Target, dTDP-4-dehydrorhamnose 3,5-epimerase: MIFTELSVAGAFLIDLDPHADERGLFARAFCAREFAEHGLKDTFVQANFSHNIHRGTLRGLHYQRAPHAEVKLVRCARGALFDVVVDLRPDSPSYGRWAGAELSADNHCALYVPEGCAHGFETLVDDTDAFYLVSAFYASGAEAGMRWDDPQIAIDWPIYPPVLISPKDAAASLFKEYAP

Starting design, a 93-residue minibinder: GSNLTPAEEAERRRLAVELSQEYIRLLAEFAKKHERREGEGMPRAILDRWDREADEIAEIYARLIEDPNVPPAEFKRRMLRILRLVREVIARM

Here is the predicted structure of the unmutated complex.
């Protein structure tokens, strides 16, 4: 796997390193040793799937608070999406920064989202499937959100207005509500 | 790919930004009121009915946003109707 650190510290775009032939490709999509060598979390406890009917479906931004903080390893299994990470870690050199990447069934890329970062995506085509691993179990009392359209973070979403966004995501807190 | 003139496309885009910002603001208002009513003990069946009503309106909104051929005046009329529908749901909550 090929690891490229993003502008959010500890967030990575991960490319496959495939063996390709006339049948297609074969590649390692996760390796605990390679993750550990890059200082990344190497243990995941749940996998989640979402099917998104409409292009321009926006989900996020989401995280779990400590002690239930989670790493996410996000892929797009069908279609394409713009995946986003926002740094909410006050002691981080990239606090209040965001980074994004296109993930697709065609590029096979993954985005590694560190603990203490908010995550979301916007789908780029109809019938897009997101698939992601998480390093912590779901904890309903620890769920938190950050506003997708926060004017200070200023995420450059590829489709505006979004075609779909949940009422809960539309009501999420602004970034300034996290700052001391 | 639309049948609109460049001037119509520009006006349609301006309306989409403006009116969708208000639509999404109303979704946030719906979410806050929904959470408050749940905390007050509103029956699950009623909370679920409000969710279904919001979902039906969201489908109407999505179809309008996705159709590149709706002219600005019609787009505005249909968006204003969508905003009214959401306000009516909120008012009944």
């Amino acid at each position: 796997m090929i690891f490229t650190e993003l502008s959010v510290a500890g967030a990575f775009l991960i490319d496959l390193d495939p063996h390709a032939d006339e049948r297609g490709l074969f590649a390692r999509a996760f390796c605990a040793r390679e993750f550990a060598e890059h200082g990344l979390k190497d243990t995941f406890v749940q996998a989640n799937f979402s099917h998104n009917i409409h292009r321009g479906t926006l989900r996020g931004l989401h995280y779990q608070r400590a002690p239930h903080a989670e790493v996410k390893l996000v892929r797009c299994a069908r279609g394409a999406l713009f995946d986003v990470v926002v740094d909410l870690r006050p002691d981080s050199p990239s606090y209040g920064r965001w980074a994004g990447a296109e993930l697709s069934a065609d590029n096979h890329c993954a985005l590694y989202v560190p603990e203490g970062c908010a995550h979301g995506f916007e789908t780029l085509v109809d019938d897009t499937d997101a698939f992601y691993l998480v390093s912590a179990f779901y904890a309903s009392g620890a769920e938190a959100g950050m506003r997708w359209d926060d004017p200070q973070i200023a995420i450059d979403w590829p489709i505006y207005p979004p075609v779909l966004i949940s009422p809960k995501d539309a009501a999420a807190s602004l970034f300034k509500e996290y700052a001391p | 790919g639309s049948n609109l003139t460049p001037a119509e496309e520009a006006e349609r885009r301006r309306l989409a930004v403006e009116l969708s910002q208000e639509y999404i603001r109303l979704l946030a208002e719906f979410a806050k009121k929904h959470e408050r009513r749940e905390g007050e003990g509103m029956p699950r069946a009623i909370l679920d009915r409000w969710d279904r009503e919001a979902d039906e309106i969201a489908e109407i909104y999505a179809r309008l946003i996705e159709d590149p051929n709706v002219p600005p005046a019609e787009f505005k009329r249909r968006m204003l109707r969508i905003l009214r529908l959401v306000r009516e749901v909120i008012a009944r909550m």

The site comprised the target's loop from Y160 to S166, the helical residues P167, K168, A170 and A171, and the loop residues H54, R55 and W148. Binder helix 1 ran from target Y160 to A171, while helix 2 lay against target H54 and P162 to L164. All structures and binding outcomes here came from prediction, with no experimental measurement. Each candidate was made from, and compared with, the best design up to that point, called the parent sequence. Mutations always refer to the binder.

## Candidate 1: A62I

In helix 2, A62 rested against target L164. Replacing it with isoleucine was expected to hurt, and the parent sequence was retained. I62 reached both H54 and L164 of the target, but binder E59 lost its hydrogen bond to H54, and binder Y61 lost its contacts with target P162 and V163. The branched side chain probably took up room that its neighbours needed.

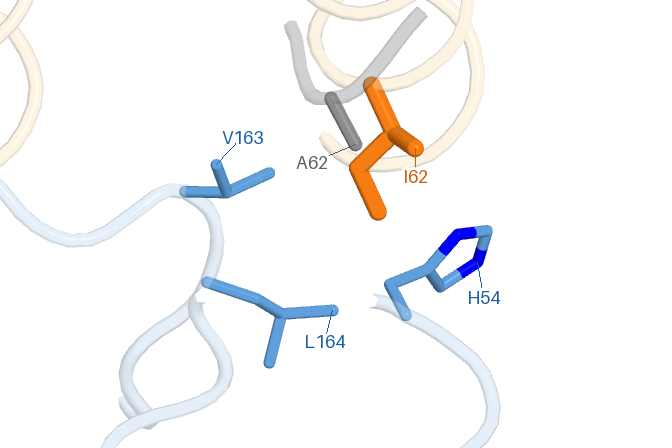
A62I beside target H54, V163 and L164, with the old side chain gray, the new one orange and target residues blue. Each close-up shows one of several predicted models, with close polar atoms joined by dashes; a bond that most other predictions lack is treated as absent in the text.

## Candidate 2: S20W

S20, a helix 1 residue lying on target P161, was changed to tryptophan. The candidate was far inferior by the score and was dropped. The indole touched target W148, P161 and P162, while binder I24 lost W148 and P162 and binder Q21 lost its hydrogen bond to target Y160. Despite some contacts gained elsewhere, the large ring appeared to displace useful packing.

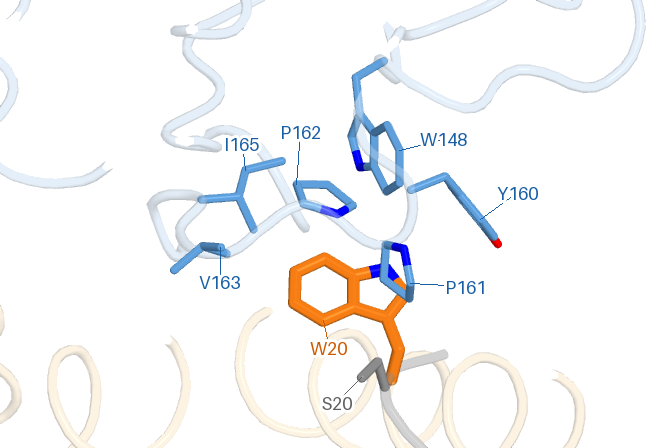
S20W with target W148, Y160, P161 and P162.

## Candidate 3: I24R/F30Y

Two helix 1 residues were mutated: I24, nestled among target W148, P162 and I165, and F30, which lay on target P167. The pair was expected to hurt greatly and was not kept. The binder could not be placed reliably, so its new contacts were unknown. Burying a charge in a nonpolar patch was a plausible cause, although the tyrosine's effect could not be separated.

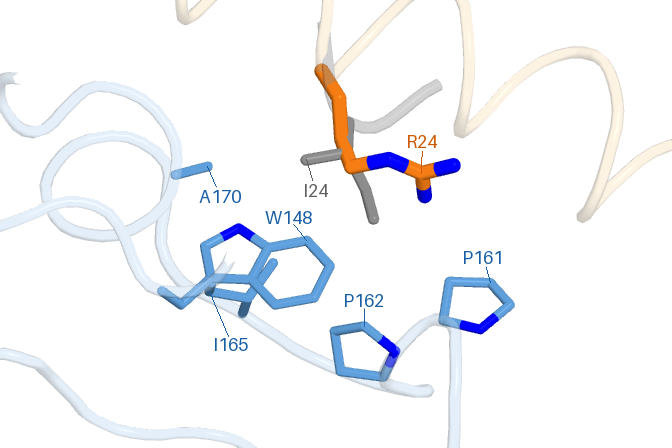
I24R with target W148, P162 and I165.

## Candidate 4: E66L

Leucine replaced E66 of helix 2, which hydrogen-bonded to target H54, touched H54 and V163, and sat near the target's negatively charged D126. This candidate was superior by the score and became the parent sequence. L66 contacted target H54, R55 and V163. Relief of charge repulsion, together with nonpolar packing, probably outweighed the loss of the glutamate's hydrogen bond and of that between binder Y61 and the target P162 backbone.

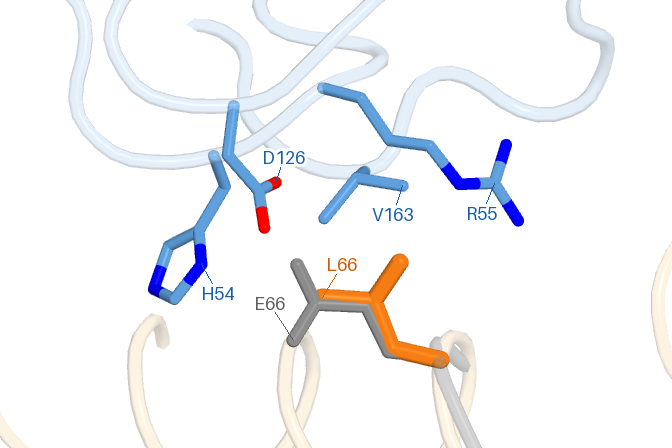
E66L among target H54, R55, D126 and V163.

## Candidate 5: F30I/I65M

Before these mutations, binder F30 covered target P167, and I65 in helix 2 only grazed target V163. Together, F30I and I65M were expected to help, and both were carried forward. I30 stayed on P167, and M65 reached target P161. Binder L27 and E59 gained packing with target I165 and H54, respectively, while binder K32 left target A171. Methionine's longer reach may have filled a gap, but neither mutation was tested alone.

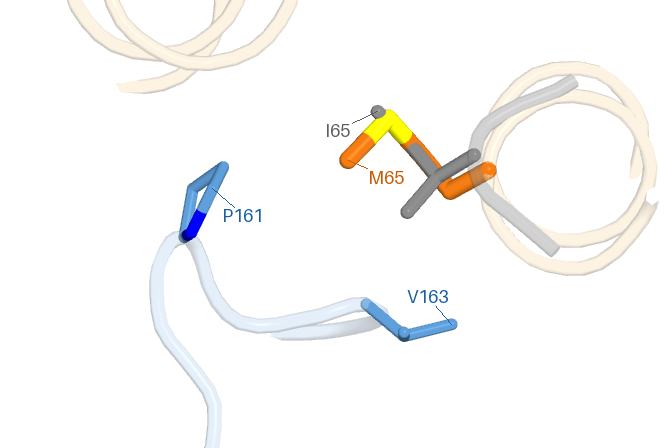
I65M near target P161 and V163.

## Candidate 6: L83I

L83 in helix 3, which had no persistent contact with the target, became isoleucine. The score was essentially unchanged, and leucine stayed. I83 did not engage the target either, as seemed reasonable for a conservative exchange outside the interface.

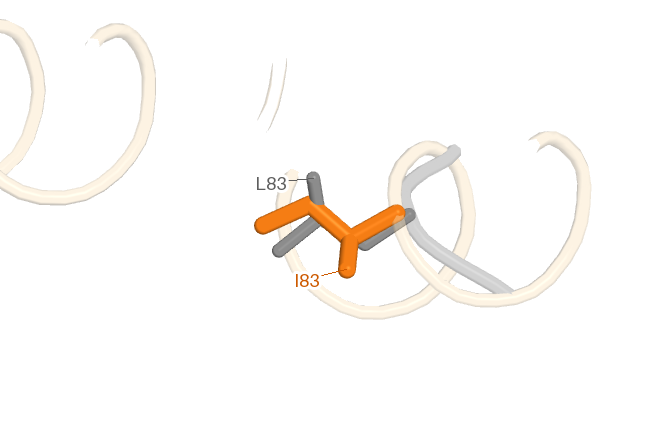
L83I, with no target residue near enough to be drawn.

## Candidate 7: I24V/A28P

Valine replaced I24, which touched target W148, P162 and I165, and proline replaced A28, which faced target A170 and A171. By the score the result was far inferior, and it was discarded. P28 kept the alanine's partners, but V24 held only W148. Binder R13 lost a hydrogen bond to the target Y160 backbone, and binder V17 and M65 came away from target Y160 and P161. Proline may have distorted helix 1, compounding the effect of a shorter side chain at position 24.

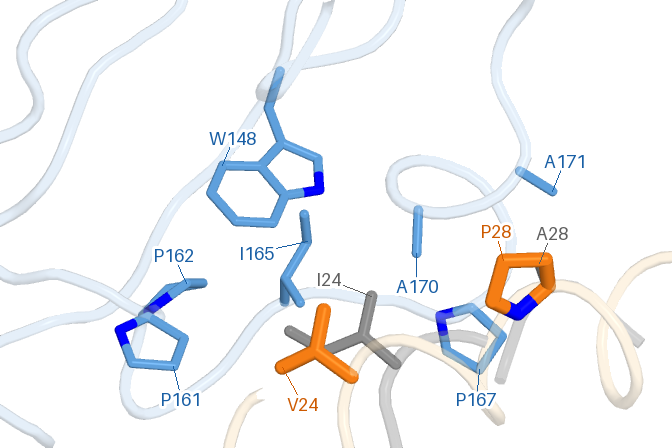
I24V and A28P with target W148, P162, I165, A170 and A171.

## Candidate 8: K32W/Y61F

Binder K32, by now without a stable target partner, became tryptophan, and Y61, which leaned on target V163, became phenylalanine. The combination was expected neither to help nor to hurt and was not adopted. W32 touched target A171, and F61 remained on V163. Unless the effects cancelled, neither the added contact nor the tyrosine hydroxyl mattered much.

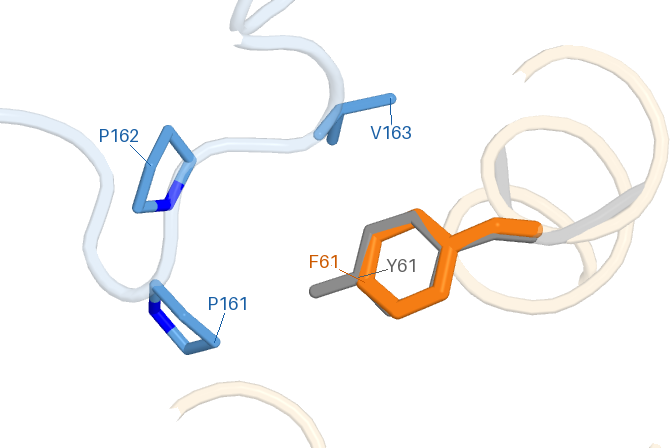
Y61F beside target P161, P162 and V163.

## Candidate 9: K32T

The same unengaged helix 1 lysine was changed to threonine. This candidate scored about level with the parent sequence, which was retained. T32 likewise formed no lasting contact, suggesting that the position contributed little to the interface.

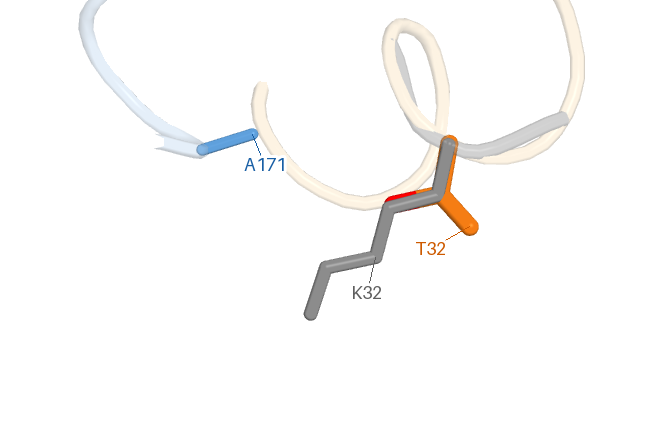
K32T near target A171.

## Candidate 10: V17R

V17 in helix 1 sat against target Y160 and was mutated to arginine. No appreciable effect was predicted, so valine remained. R17 still lay on Y160, presumably through the nonpolar part of its side chain, and binder R13 lost its hydrogen bond to the Y160 backbone at no evident net cost.

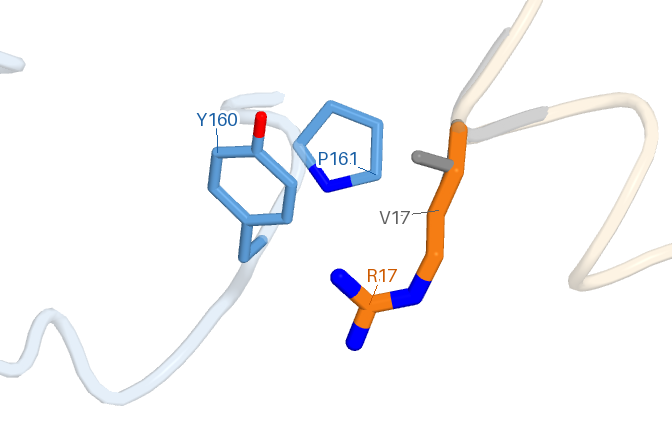
V17R with target Y160 and P161.

## Candidate 11: A62M

Methionine was placed at A62, which in this parent sequence touched target H54 and L164. The mutation was expected to hurt severely and was rejected. M62 added a contact with target V163, yet binder E59 lost its hydrogen bond to H54, and binder L27 and I30 parted from target I165 and P167. As with isoleucine, extra bulk here seemed to wedge the binder out of position, this time disturbing helix 1 too.

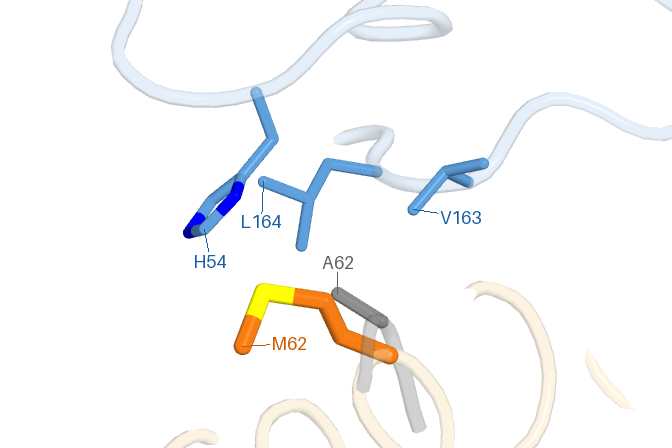
A62M against target H54, V163 and L164.

## Candidate 12: Y61R

Y61, whose ring rested on target V163, was exchanged for arginine. Superior by the score, this candidate became the parent sequence. R61 hydrogen-bonded to the backbone of target P162 and V163, although binder R13 lost its bond to the target Y160 backbone. Arginine's long side chain ends in several hydrogen-bond donors, which probably suited the exposed carbonyls of this proline-rich loop.

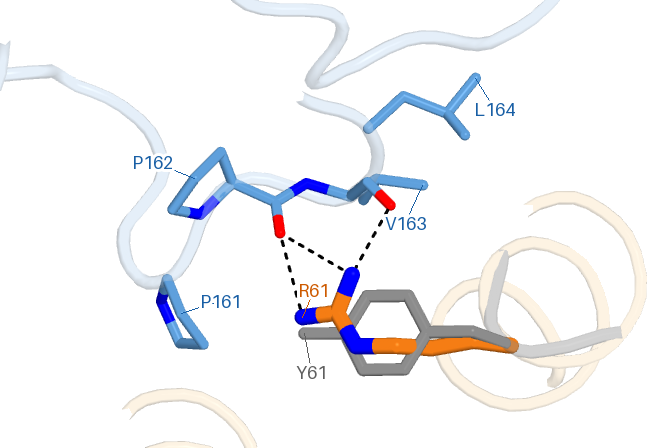
Y61R alongside target P161 to L164.

## Candidate 13: R61I/A62Y

Isoleucine replaced R61, the donor to the target P162 and V163 backbone, and tyrosine replaced A62, which contacted target L164. The pair was expected to hurt substantially and was set aside. Y62 hydrogen-bonded to target H54 and D126 and touched H54 and V163, but I61 had no stable partner, and binder M65 lost target P161. The new bonds apparently could not offset the missing arginine, crowding at position 62, or both.

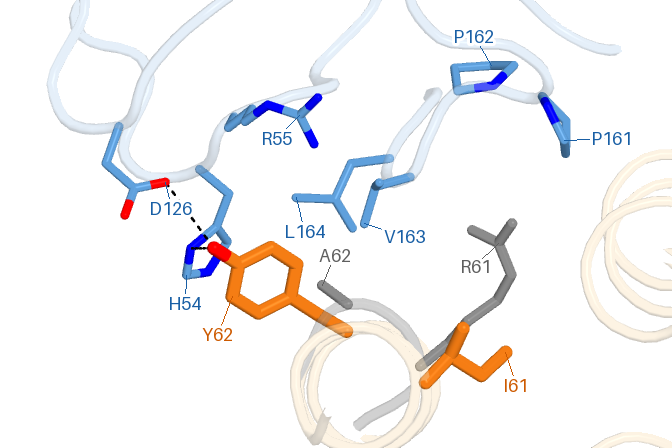
R61I and A62Y with target H54, D126, P162, V163 and L164.

## Candidate 14: V17F/R61F

Phenylalanine was introduced at both V17, which lay on target Y160, and R61, which bonded to the target loop backbone. The score placed this candidate as far inferior, and the parent sequence stood. F17 kept Y160, and F61 touched target V163 without hydrogen bonding. Losing those bonds probably contributed, though a cost from the larger residue at position 17 could not be excluded.

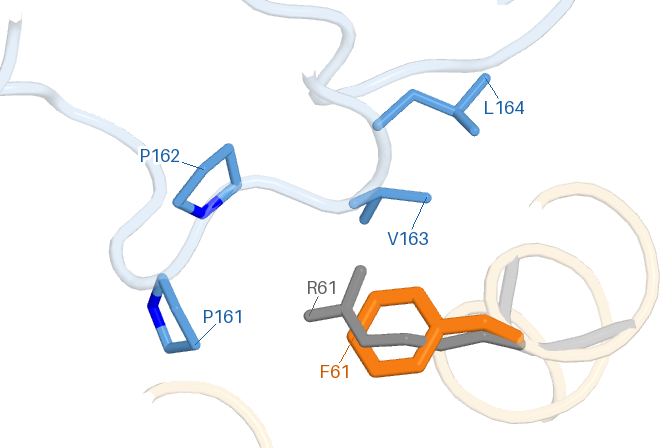
R61F beside target P161 to L164.

## Candidate 15: R61F/M65L

The backbone-bonding R61 again became phenylalanine, now with leucine in place of M65, which spanned target P161 and V163. These mutations were expected to hurt, and neither was kept. F61 and L65 each touched only V163. The shared R61F mutation suggested a common cause with candidate 14, while the smaller penalty here hinted that the accompanying mutation also mattered.

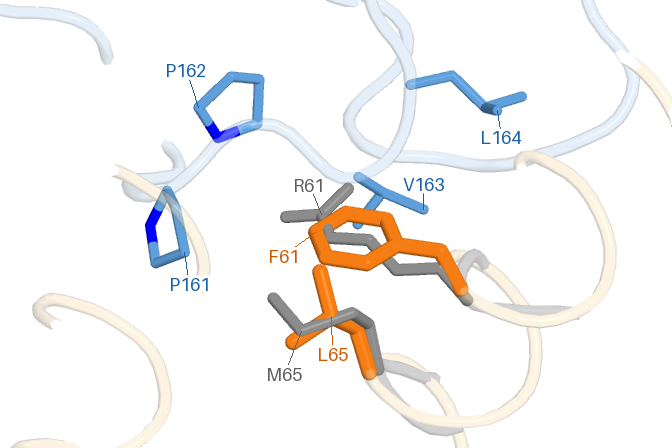
R61F and M65L with target P161 to L164.

## Candidate 16: I30V

I30, in contact with target P167, was shortened to valine. The score hardly moved, and isoleucine was retained. V30 still reached P167, so the extra carbon appeared dispensable.

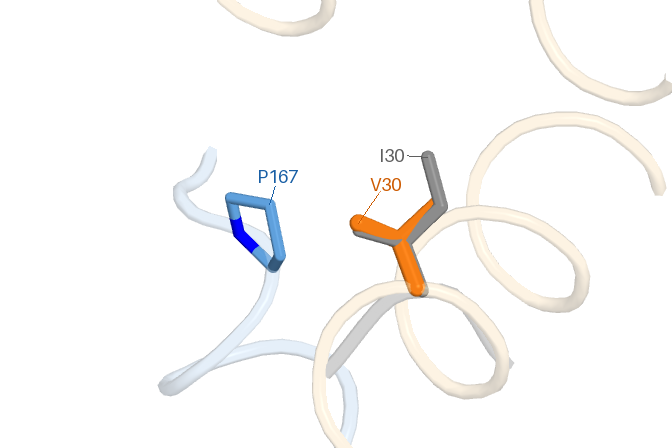
I30V next to target P167.

## Candidate 17: I24A

I24 was cut back to alanine where it met target W148, P162 and I165. This single mutation was inferior by the score and was not carried forward. A24 merely brushed target A170, binder Q21 lost its hydrogen bond to target Y160, and binder A28 lost A170. A large nonpolar side chain seemed necessary to fill this patch and seat helix 1.

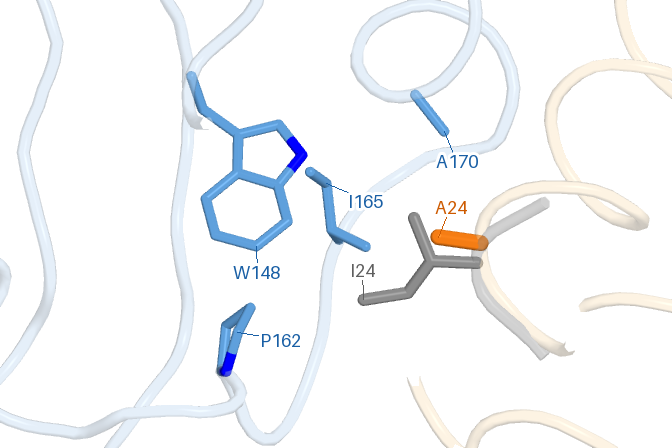
I24A with target W148, P162, I165 and A170.

## Candidate 18: A16K/I24F

A16 in helix 1, only just in reach of target P161, became lysine, while I24, on target W148, P162 and I165, became phenylalanine. The expected effect was neutral, leaving the parent sequence in place. K16 lay against P161, and F24 kept the isoleucine's partners and added P161. Binder Q21 and A28 lost their contacts with target Y160 and A170, so gains and losses may have balanced.

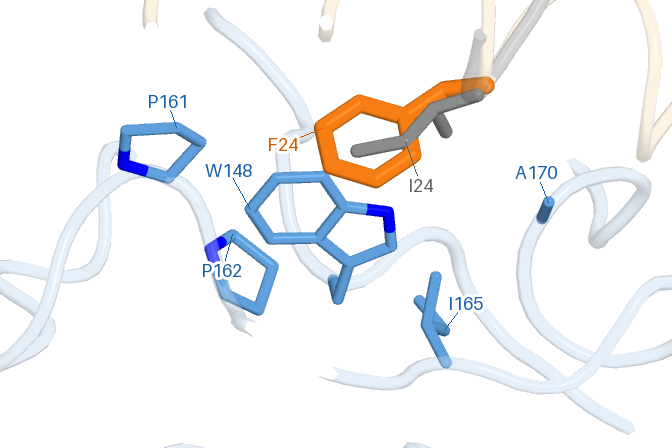
I24F among target W148, P161, P162 and I165.

## Final design and target preferences

The best design was candidate 12, which carried F30I/Y61R/I65M/E66L and was far superior to the starting design by the score. Its interface was predicted with confidence.

Final sequence: GSNLTPAEEAERRRLAVELSQEYIRLLAEIAKKHERREGEGMPRAILDRWDREADEIAEIRARLMLDPNVPPAEFKRRMLRILRLVREVIARM

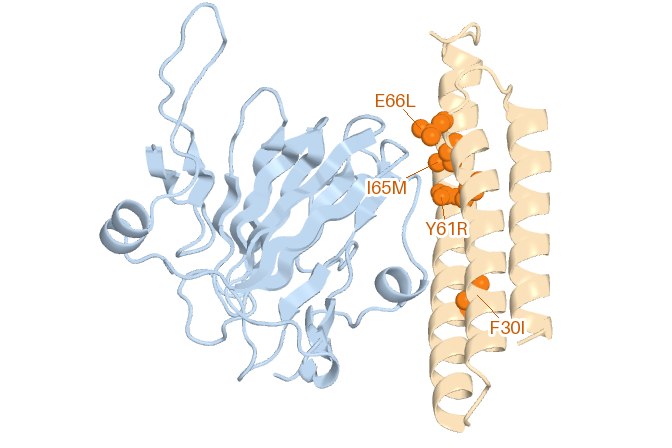
The whole final complex, with the target pale blue, the binder pale orange and side chains that differ from the start as orange spheres.

On helix 1, the predictions favored a large nonpolar residue at binder position 24, against target W148, P162 and I165. Isoleucine served, and phenylalanine was tolerated alongside A16K. Binder L27, A28, A31 and isoleucine or valine at position 30 extended this surface over target I165 to A171, while binder V17 and Q21 met target Y160. Binder positions 32 and 83 appeared indifferent to the changes tried.

On helix 2, they favored arginine at position 61 to hydrogen-bond with the target P162 and V163 backbone, and leucine at position 66 against target H54 and V163. Binder E59 supplied a hydrogen bond to H54, and M65, favored jointly with I30, covered target P161 and V163.

The predictions argued against bulk at binder positions 20 and 62, an acidic residue near target D126, and alanine at position 24. Arginine at position 24 and proline at position 28 were also suspect, although each was tested only in a pair. Small residues were preferred at positions 20 and 62 even though larger ones touched more of the target, probably because they left the surrounding contacts intact.